# Side-chain changes in a minibinder against a tick von Hippel-Lindau protein

The starting design was an 82-residue minibinder modelled against the putative von Hippel-Lindau protein of ticks (Ixodoidea). All structures and binding effects described here were computed, not measured.

Target sequence: MSAGDVPPGLSGPSLVPSFVRFVNRTGRRVDVIWLDYNGTRVKYKSLEPAQVFDVDTFVNHPWIFRDSLTHDRLVVRHREVFLPPEPGRAGPGGERTRRIVPITLPVYSLKENCFQEIRKRIAPPDAICKTEIPTALQQEFLQFLQQR

Starting design: GEEEEAAFRRFFMMPAGASPAQEALYRRIYRAAKEMDAEELRRLLEEELPPEERETMRKMLLYNAPLLEPRQRRFLRRFFRQ

The predicted pose of the binder on its target:
């Protein structure tokens, strides 16, 4: 990816409407989050598995998705930042269809998978200091728990 | 009607959790912009909108001005340039 291909972290001008249907295809509760004109996260809805959410948005408006409980990153088509597509032409009767946008799990790194499993087993989180895990990885784990 | 309500919500990207007070203020701002009422718009932004929200509101109005009529769009551009 060239430097010019980095997805925007905030919404731009609302020029082209886009009509989407988010579908939670994960086994997790998903927060659907809009990145506003300052890059501030605005939670629109939490979706239980298989739930859908219709939204009228705009092409230049990025969205992200997070596990509601853990804040683990989720993706649409392997990307963490979703940019709504341009709408198709309206049908003969003026009807429009919503673009189906499945939210899925990414391929987490080995370290991320391990940290997610450790998180399930260790409570409270600072109990990691009682393990034989190297101190540097313990610090990375605590940082992992703070990520949004 | 229902189209006017949908237009308002698209203009501000109103999330489901917005408070009634926030919605009421945004409707007044929207109306002031559509009526091109500079005095009321300035009052709302300077006196009723929390100061920390002013830059976000300025961006909302300018970035979403293309959703308005051409004269309303020009009004907003002049309003924030001055």
């Amino acid at each position: 990816m060239s430097a010019g291909d980095v997805p925007p972290g905030l919404s731009g001008p609302s020029l082209v409407p886009s009509f989407v249907r988010f579908v939670n295809r994960t086994g997790r509760r998903v927060d659907v989050i809009w990145l506003d004109y300052n890059g501030t996260r605005v939670k629109y809805k939490s979706l239980e598995p298989a739930q859908v959410f219709d939204v009228d948005t705009f092409v230049n408006h990025p969205w992200i998705f997070r596990d509601s409980l853990t804040h683990d990153r989720l993706v649409v088509r392997h990307r963490e930042v979703f940019l709504p597509p341009e709408p198709g032409r309206a049908g003969p009767g003026g009807e429009r269809t919503r673009r189906i946008v499945p939210i899925t799990l990414p391929v987490y790194s080995l370290k991320e998978n391990c940290f997610q499993e450790i998180r399930k087993r260790i409570a409270p989180p600072d109990a990691i200091c009682k393990t034989e895990i190297p101190t540097a990885l313990q610090q990375e784990f605590l940082q992992f728990l703070q990520q949004r | 009607g229902e189209e006017e309500e949908a237009a308002f919500r698209r203009f501000f990207m109103m999330p489901a959790g917005a408070s009634p007070a926030q919605e009421a203020l945004y409707r007044r701002i929207y109306r002031a912009a559509k009526e091109m009422d500079a005095e009321e718009l300035r009052r709302l932004l300077e006196e009723e909108l929390p100061p920390e929200e002013r830059e976000t509101m300025r961006k909302m109005l300018l970035y979403n001005a293309p959703l308005l009529e051409p004269r309303q769009r020009r009004f907003l551009r002049r309003f924030f340039r001055q």

The binder sat across strands and loops of the target. In its first helix, R10 formed a salt bridge with target D56. In the following loop, M13 lay among mostly aromatic target residues, and P15 rested against target V42 and Y44. Its fourth helix ran past target Y37 and N38 to the target's G12 to L15 loop and F58.

## 1. L to G at position 67

Binder L67, in the fourth helix, rested against target F58. With G in its place, the running best was predicted to remain the better binder. The variant could not be placed reliably. Glycine probably gave up hydrophobic contact and may have loosened the helix.

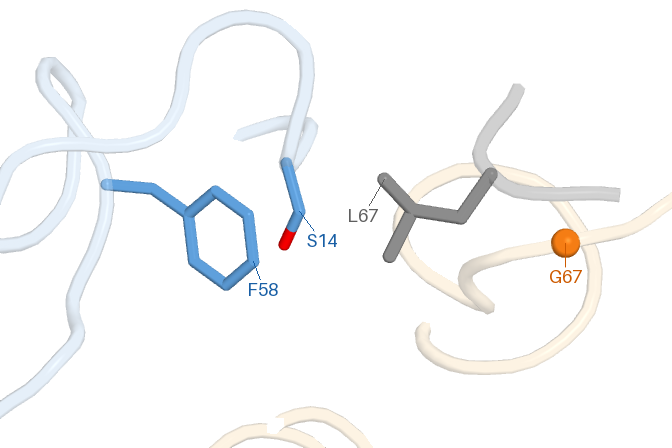
L (gray) to G (orange) at position 67, overlaid on the earlier pose, with target S14 and F58 in blue. Dashes in these pictures mark polar contacts in a single prediction; the text goes by what most predictions agree on, which may be fewer bonds.

## 2. P to F at position 15

Binder P15 lay against target V42 and Y44. In the model, binding moved downward after the change to F. No dependable pose emerged, perhaps because the loop needed proline's rigidity or lacked room for a phenyl ring.

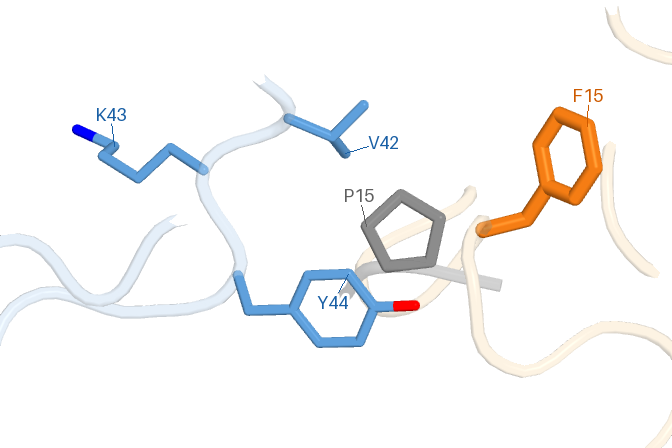
P to F at position 15, with target V42, K43 and Y44.

## 3. M to E at position 14

M14, in the binder's loop, only grazed target Y44. The change to E appeared to compromise predicted binding. The placement was uncertain, but a charge may be costly to bury beside this aromatic surface.

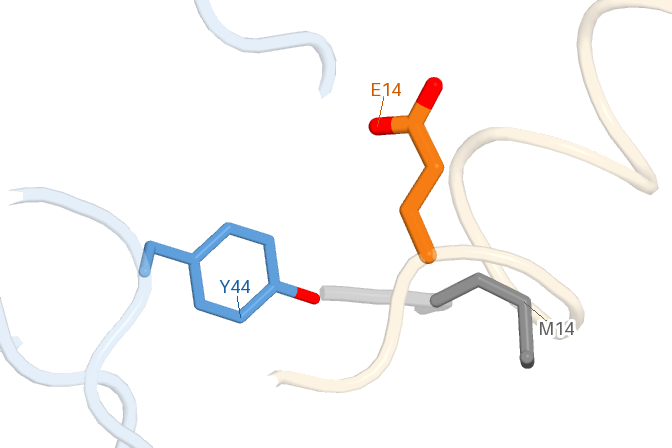
M to E at position 14, overlaid on the earlier pose, with target Y44.

## 4. M to L at position 14

The same binder methionine, at the edge of target Y44, was changed to L. According to the model, this likely had no effect on binding, and M14 was kept. Leucine brushed Y44 just as lightly, suggesting that either nonpolar side chain would serve.

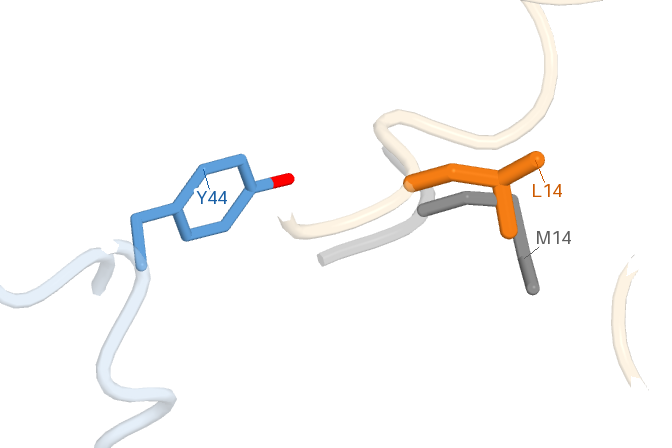
M to L at position 14, with target Y44.

## 5. Y to P at position 63

Binder Y63 contacted target G12, P13 and Y37, and its backbone hydrogen-bonded to that of target S14. The change to P was expected to weaken binding. No trustworthy arrangement was found. Proline removed the aromatic ring and probably distorted the fourth helix.

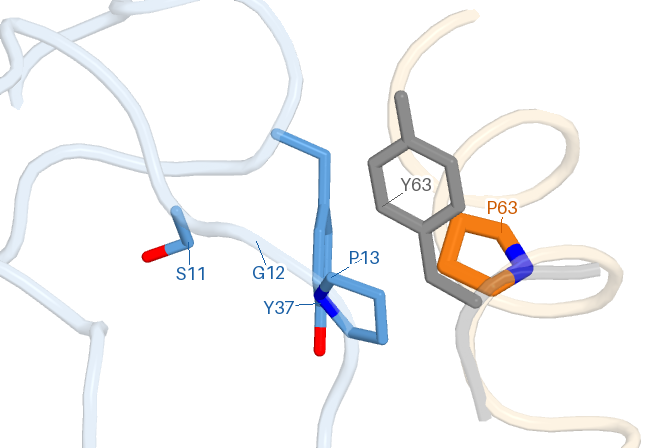
Y to P at position 63, with target S11, G12, P13 and Y37.

## 6. M to L at position 13

Binder M13 nestled among target W34, T57, F58, H61 and W63, with a backbone hydrogen bond to target Y44. For the change to L, the computed verdict was worsened binding. The pose was unresolved, but branched leucine may fit this aromatic pocket less well than slender, flexible methionine.

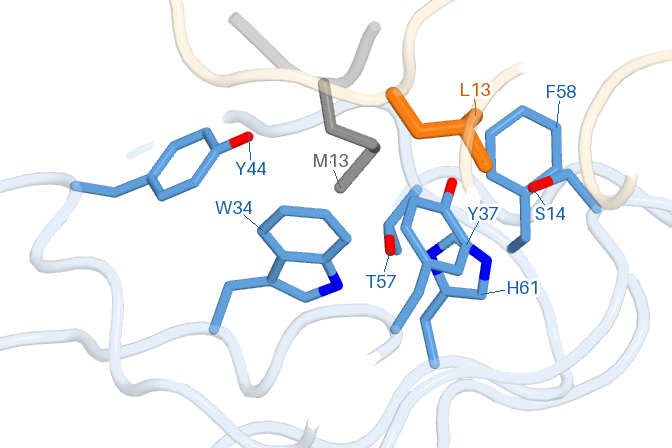
M to L at position 13, overlaid on the earlier pose, with target W34, Y44, T57, F58 and H61.

## 7. M to P at position 13

Binder M13, in the same pocket, was changed to P. The running best was predicted to bind better than this variant, which found no convincing placement. Proline probably could not reach as deeply, and it may have constrained the backbone beside target Y44.

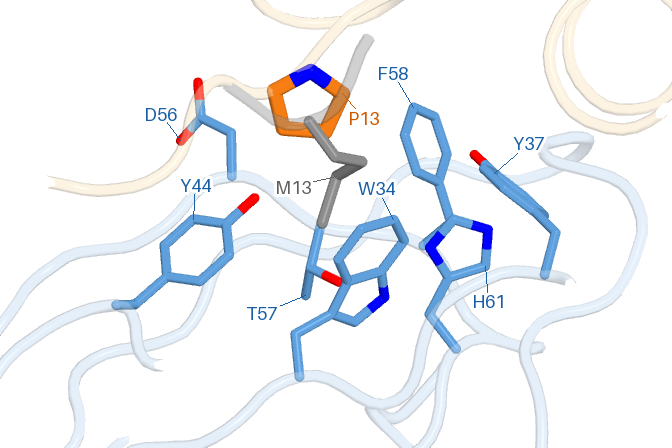
M to P at position 13, overlaid on the earlier pose, with target W34, Y44, T57, F58 and H61.

## 8. Y to W at position 63

Binder Y63, set against target G12, P13 and Y37, was changed to W. Modelled binding fell relative to the running best, and the complex was poorly defined. Aromatic character alone seemed insufficient, and the indole may have been too bulky.

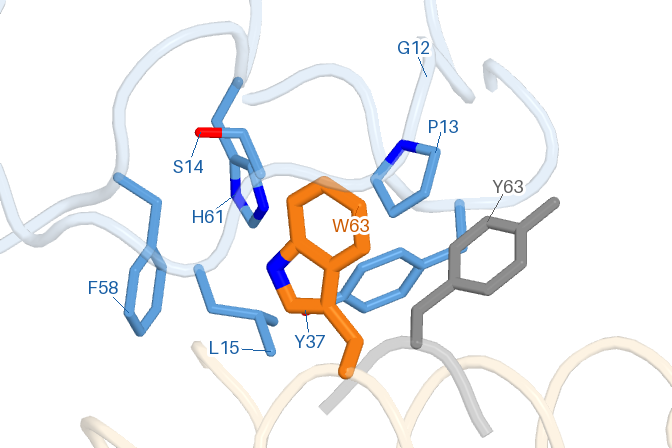
Y to W at position 63, with target G12, P13, S14 and Y37.

## 9. R to L at position 10

Binder R10 lay against target D56 and F58, forming a salt bridge with the aspartate. The change to L appeared to boost predicted binding, and the variant became the running best. L10 lost the salt bridge but still touched both residues and also reached target P17. Hydrophobic contact with P17 and F58 plausibly outweighed the ion pair.

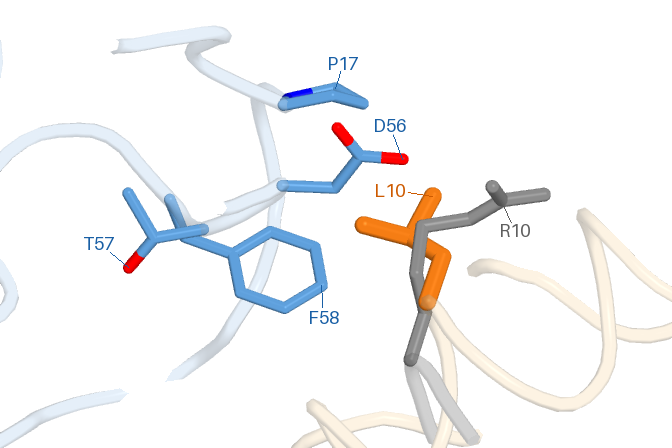
R to L at position 10, with target P17, D56, T57 and F58.

## 10. T to R at position 56

In the running best, T56 of the binder's fourth helix only skimmed target D36, Y37 and N38. The model indicated that the change to R likely enhanced binding greatly, and it was carried forward with L10.

R56 lay along target W34, D36, Y37 and V42 and formed a salt bridge with D36. Its length and positive charge probably suited an acid surrounded by aromatic and aliphatic groups. The gain came despite the loss of hydrogen bonds from binder Y63 to target S14, and from binder N64 to target S14 and Y37.

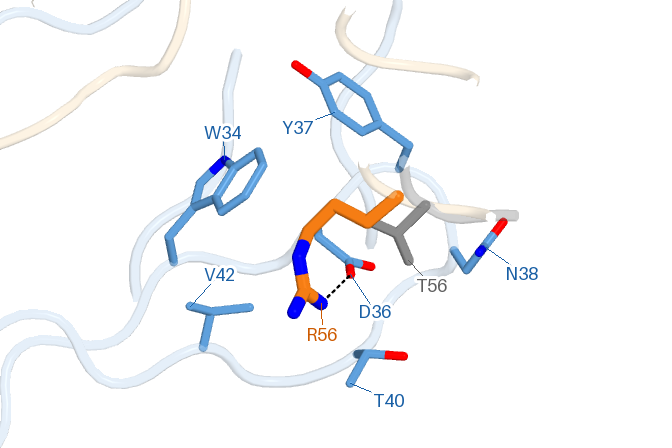
T to R at position 56, with target W34, D36, Y37, N38 and V42.

## 11. Y to H at position 63

Binder Y63 still contacted target G12, P13 and Y37. The change to H was expected to weaken binding. H63 retained only Y37, with which binder R56 lost contact, although binder N64 regained its hydrogen bond to target S14. The smaller ring apparently could not span the site as tyrosine did.

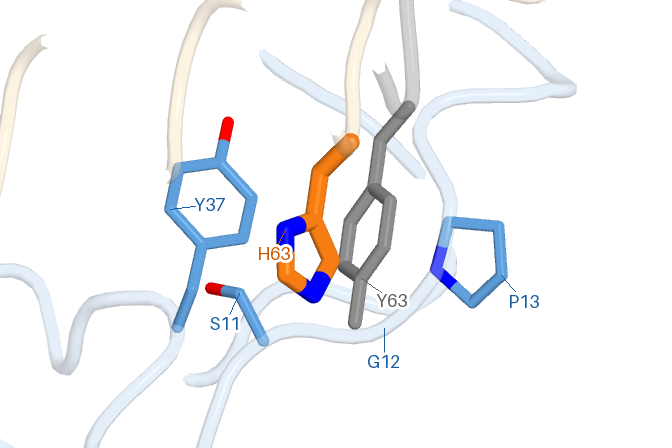
Y to H at position 63, with target S11, G12, P13 and Y37.

## 12. R to Y at position 56

Binder R56, paired with target D36 and touching W34, Y37 and V42, was changed to Y. The computed verdict was much worse binding. Y56 hydrogen-bonded to target D36 and touched Y37 and N38, but neither it nor binder M60 now reached target W34. A neutral hydrogen bond seemed a poor substitute for the salt bridge and its surrounding packing.

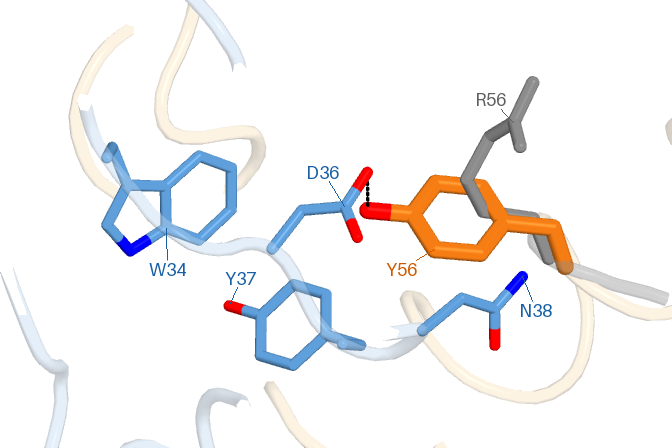
R to Y at position 56, the old binder overlaid on the new pose, with target W34, D36, Y37 and N38.

## 13. R to N at position 56

Binder R56, which stretched across target D36 to W34 and V42, was changed to N. The running best was predicted to be the better binder by far. N56 made only glancing contact with target D36, Y37 and N38, and binder P15 shifted from target Y44 and F53 to V42. Asparagine presumably lacked both the reach and the charge.

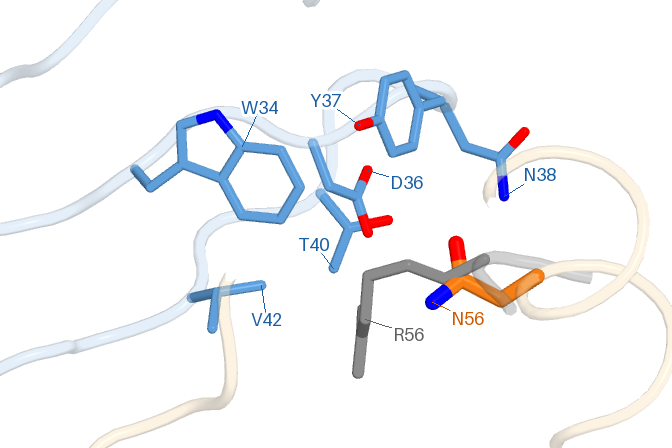
R to N at position 56, with target W34, D36, Y37, N38 and V42.

## 14. R to Q at position 56

Binder R56, the salt-bridge partner of target D36, was changed to Q. Modelled binding dropped sharply. Q56 scarcely reached D36, and binder M60 lost target W34. Binder Y63 and N64 recovered their original hydrogen bonds, which evidently did not compensate.

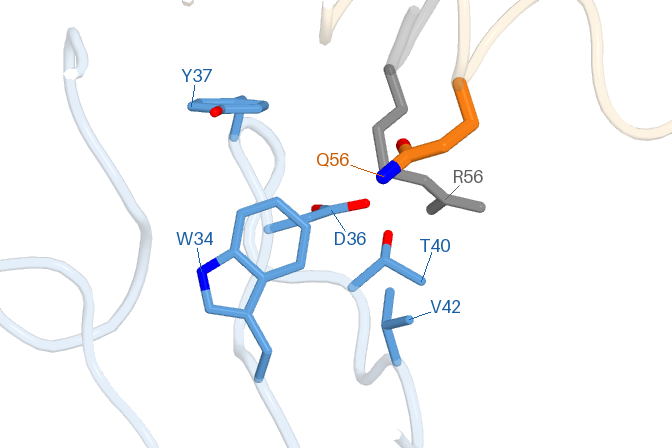
R to Q at position 56, with target W34, D36, Y37 and V42.

## 15. M to Y at position 60

Binder M60, a helical turn from R56, rested on target W34 and Y37. The change to Y appeared to compromise predicted binding severely. Y60 kept those contacts and hydrogen-bonded to target D36, but binder R56 lost its packing against W34 and D36. The rigid ring probably crowded the arginine.

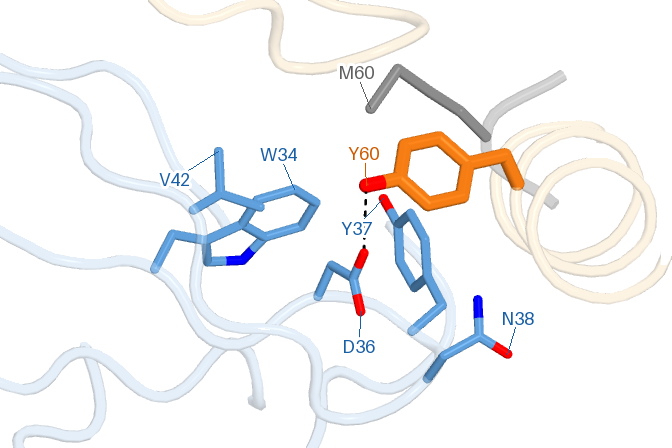
M to Y at position 60, with target W34, D36 and Y37.

## 16. R to E at position 56

Binder R56, which offset the charge of target D36, was changed to E. According to the model, this likely diminished binding greatly. E56 hydrogen-bonded to target N38 but put a negative charge near D36, presumably turning attraction into repulsion. Binder M60 again lost target W34.

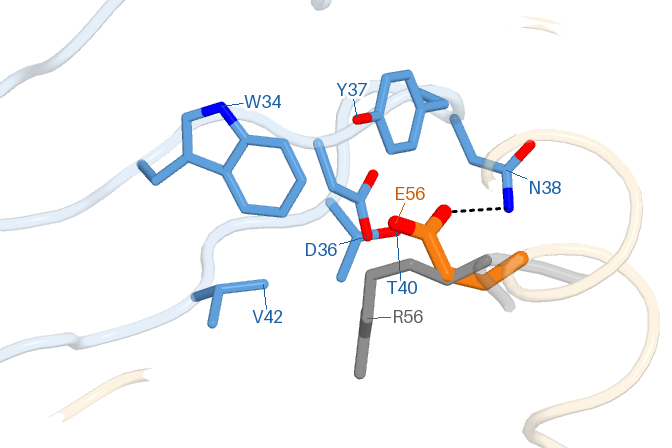
R to E at position 56, with target W34, D36, Y37 and N38.

## 17. L to Y at position 67

In the running best, binder L67 touched target L15 and F58. The change to Y was expected to improve binding, and it was carried forward. Y67 lay against target S14, P17 and F58 and hydrogen-bonded to the backbone of S14 and L15. Binder N64 regained its bond to target S14, while binder P66 lost target L15. Tyrosine probably succeeded by preserving hydrophobic contact while its hydroxyl engaged the target's loop.

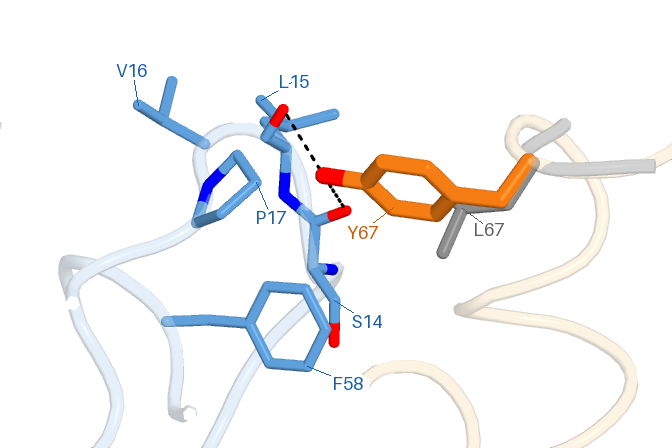
L to Y at position 67, with target S14, L15, P17 and F58.

## 18. P to F at position 15

Binder P15, now against target Y44 and F53, was changed to F in this newer background. The computed verdict was much worse binding. With no reliable pose, contacts could not explain the loss, though it agreed with the earlier preference for compact, rigid proline.

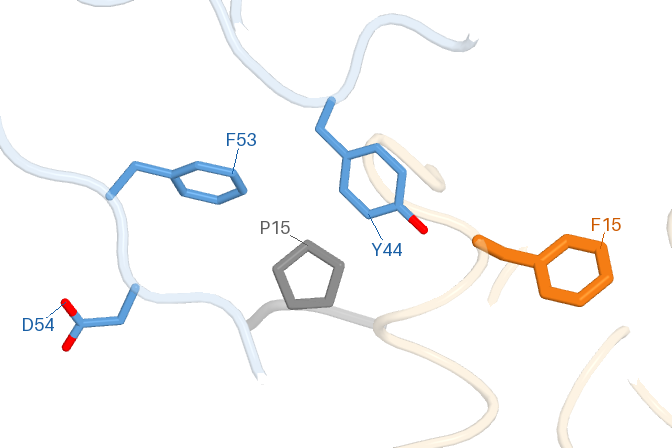
P to F at position 15, overlaid on the earlier pose, with target Y44, F53 and D54.

## The best design and what the predictions favored

The best design was variant 17, which combined R to L at position 10, T to R at position 56 and L to Y at position 67. It was predicted to bind far better than the starting design, with a confidently modelled interface.

Final design: GEEEEAAFRLFFMMPAGASPAQEALYRRIYRAAKEMDAEELRRLLEEELPPEERERMRKMLLYNAPYLEPRQRRFLRRFFRQ

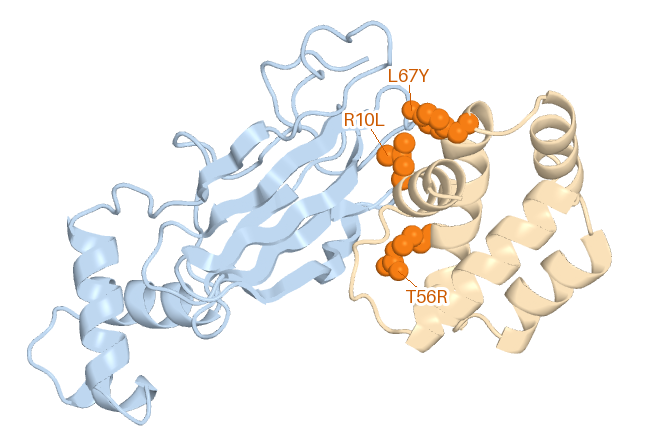
The final complex, with the target pale blue, the binder pale orange and the changed side chains as orange spheres.

Above all, the predictions favored a long, positive side chain at binder position 56, where arginine paired with target D36 and covered W34, Y37 and V42. Flexible methionine at binder position 60 seemed to leave it room. Around target P17 and F58, they favored hydrophobic leucine at position 10 and, at position 67, a tyrosine able to hydrogen-bond to the target backbone. The interface also relied on methionine at position 13 in the aromatic pocket, proline at position 15 against target Y44, and tyrosine at position 63 spanning target G12, P13 and Y37. Position 14 accepted methionine or leucine.

The predictions disfavored the neutral and acidic residues tried at binder position 56, added aromatic bulk at positions 15, 60 and 63, glutamate at 14 and glycine at 67. They also disfavored leucine or proline at 13, and histidine or proline at 63. Extra hydrogen bonds were a poor guide on their own, since several variants gained them while disturbing the arginine site and were predicted to bind far worse.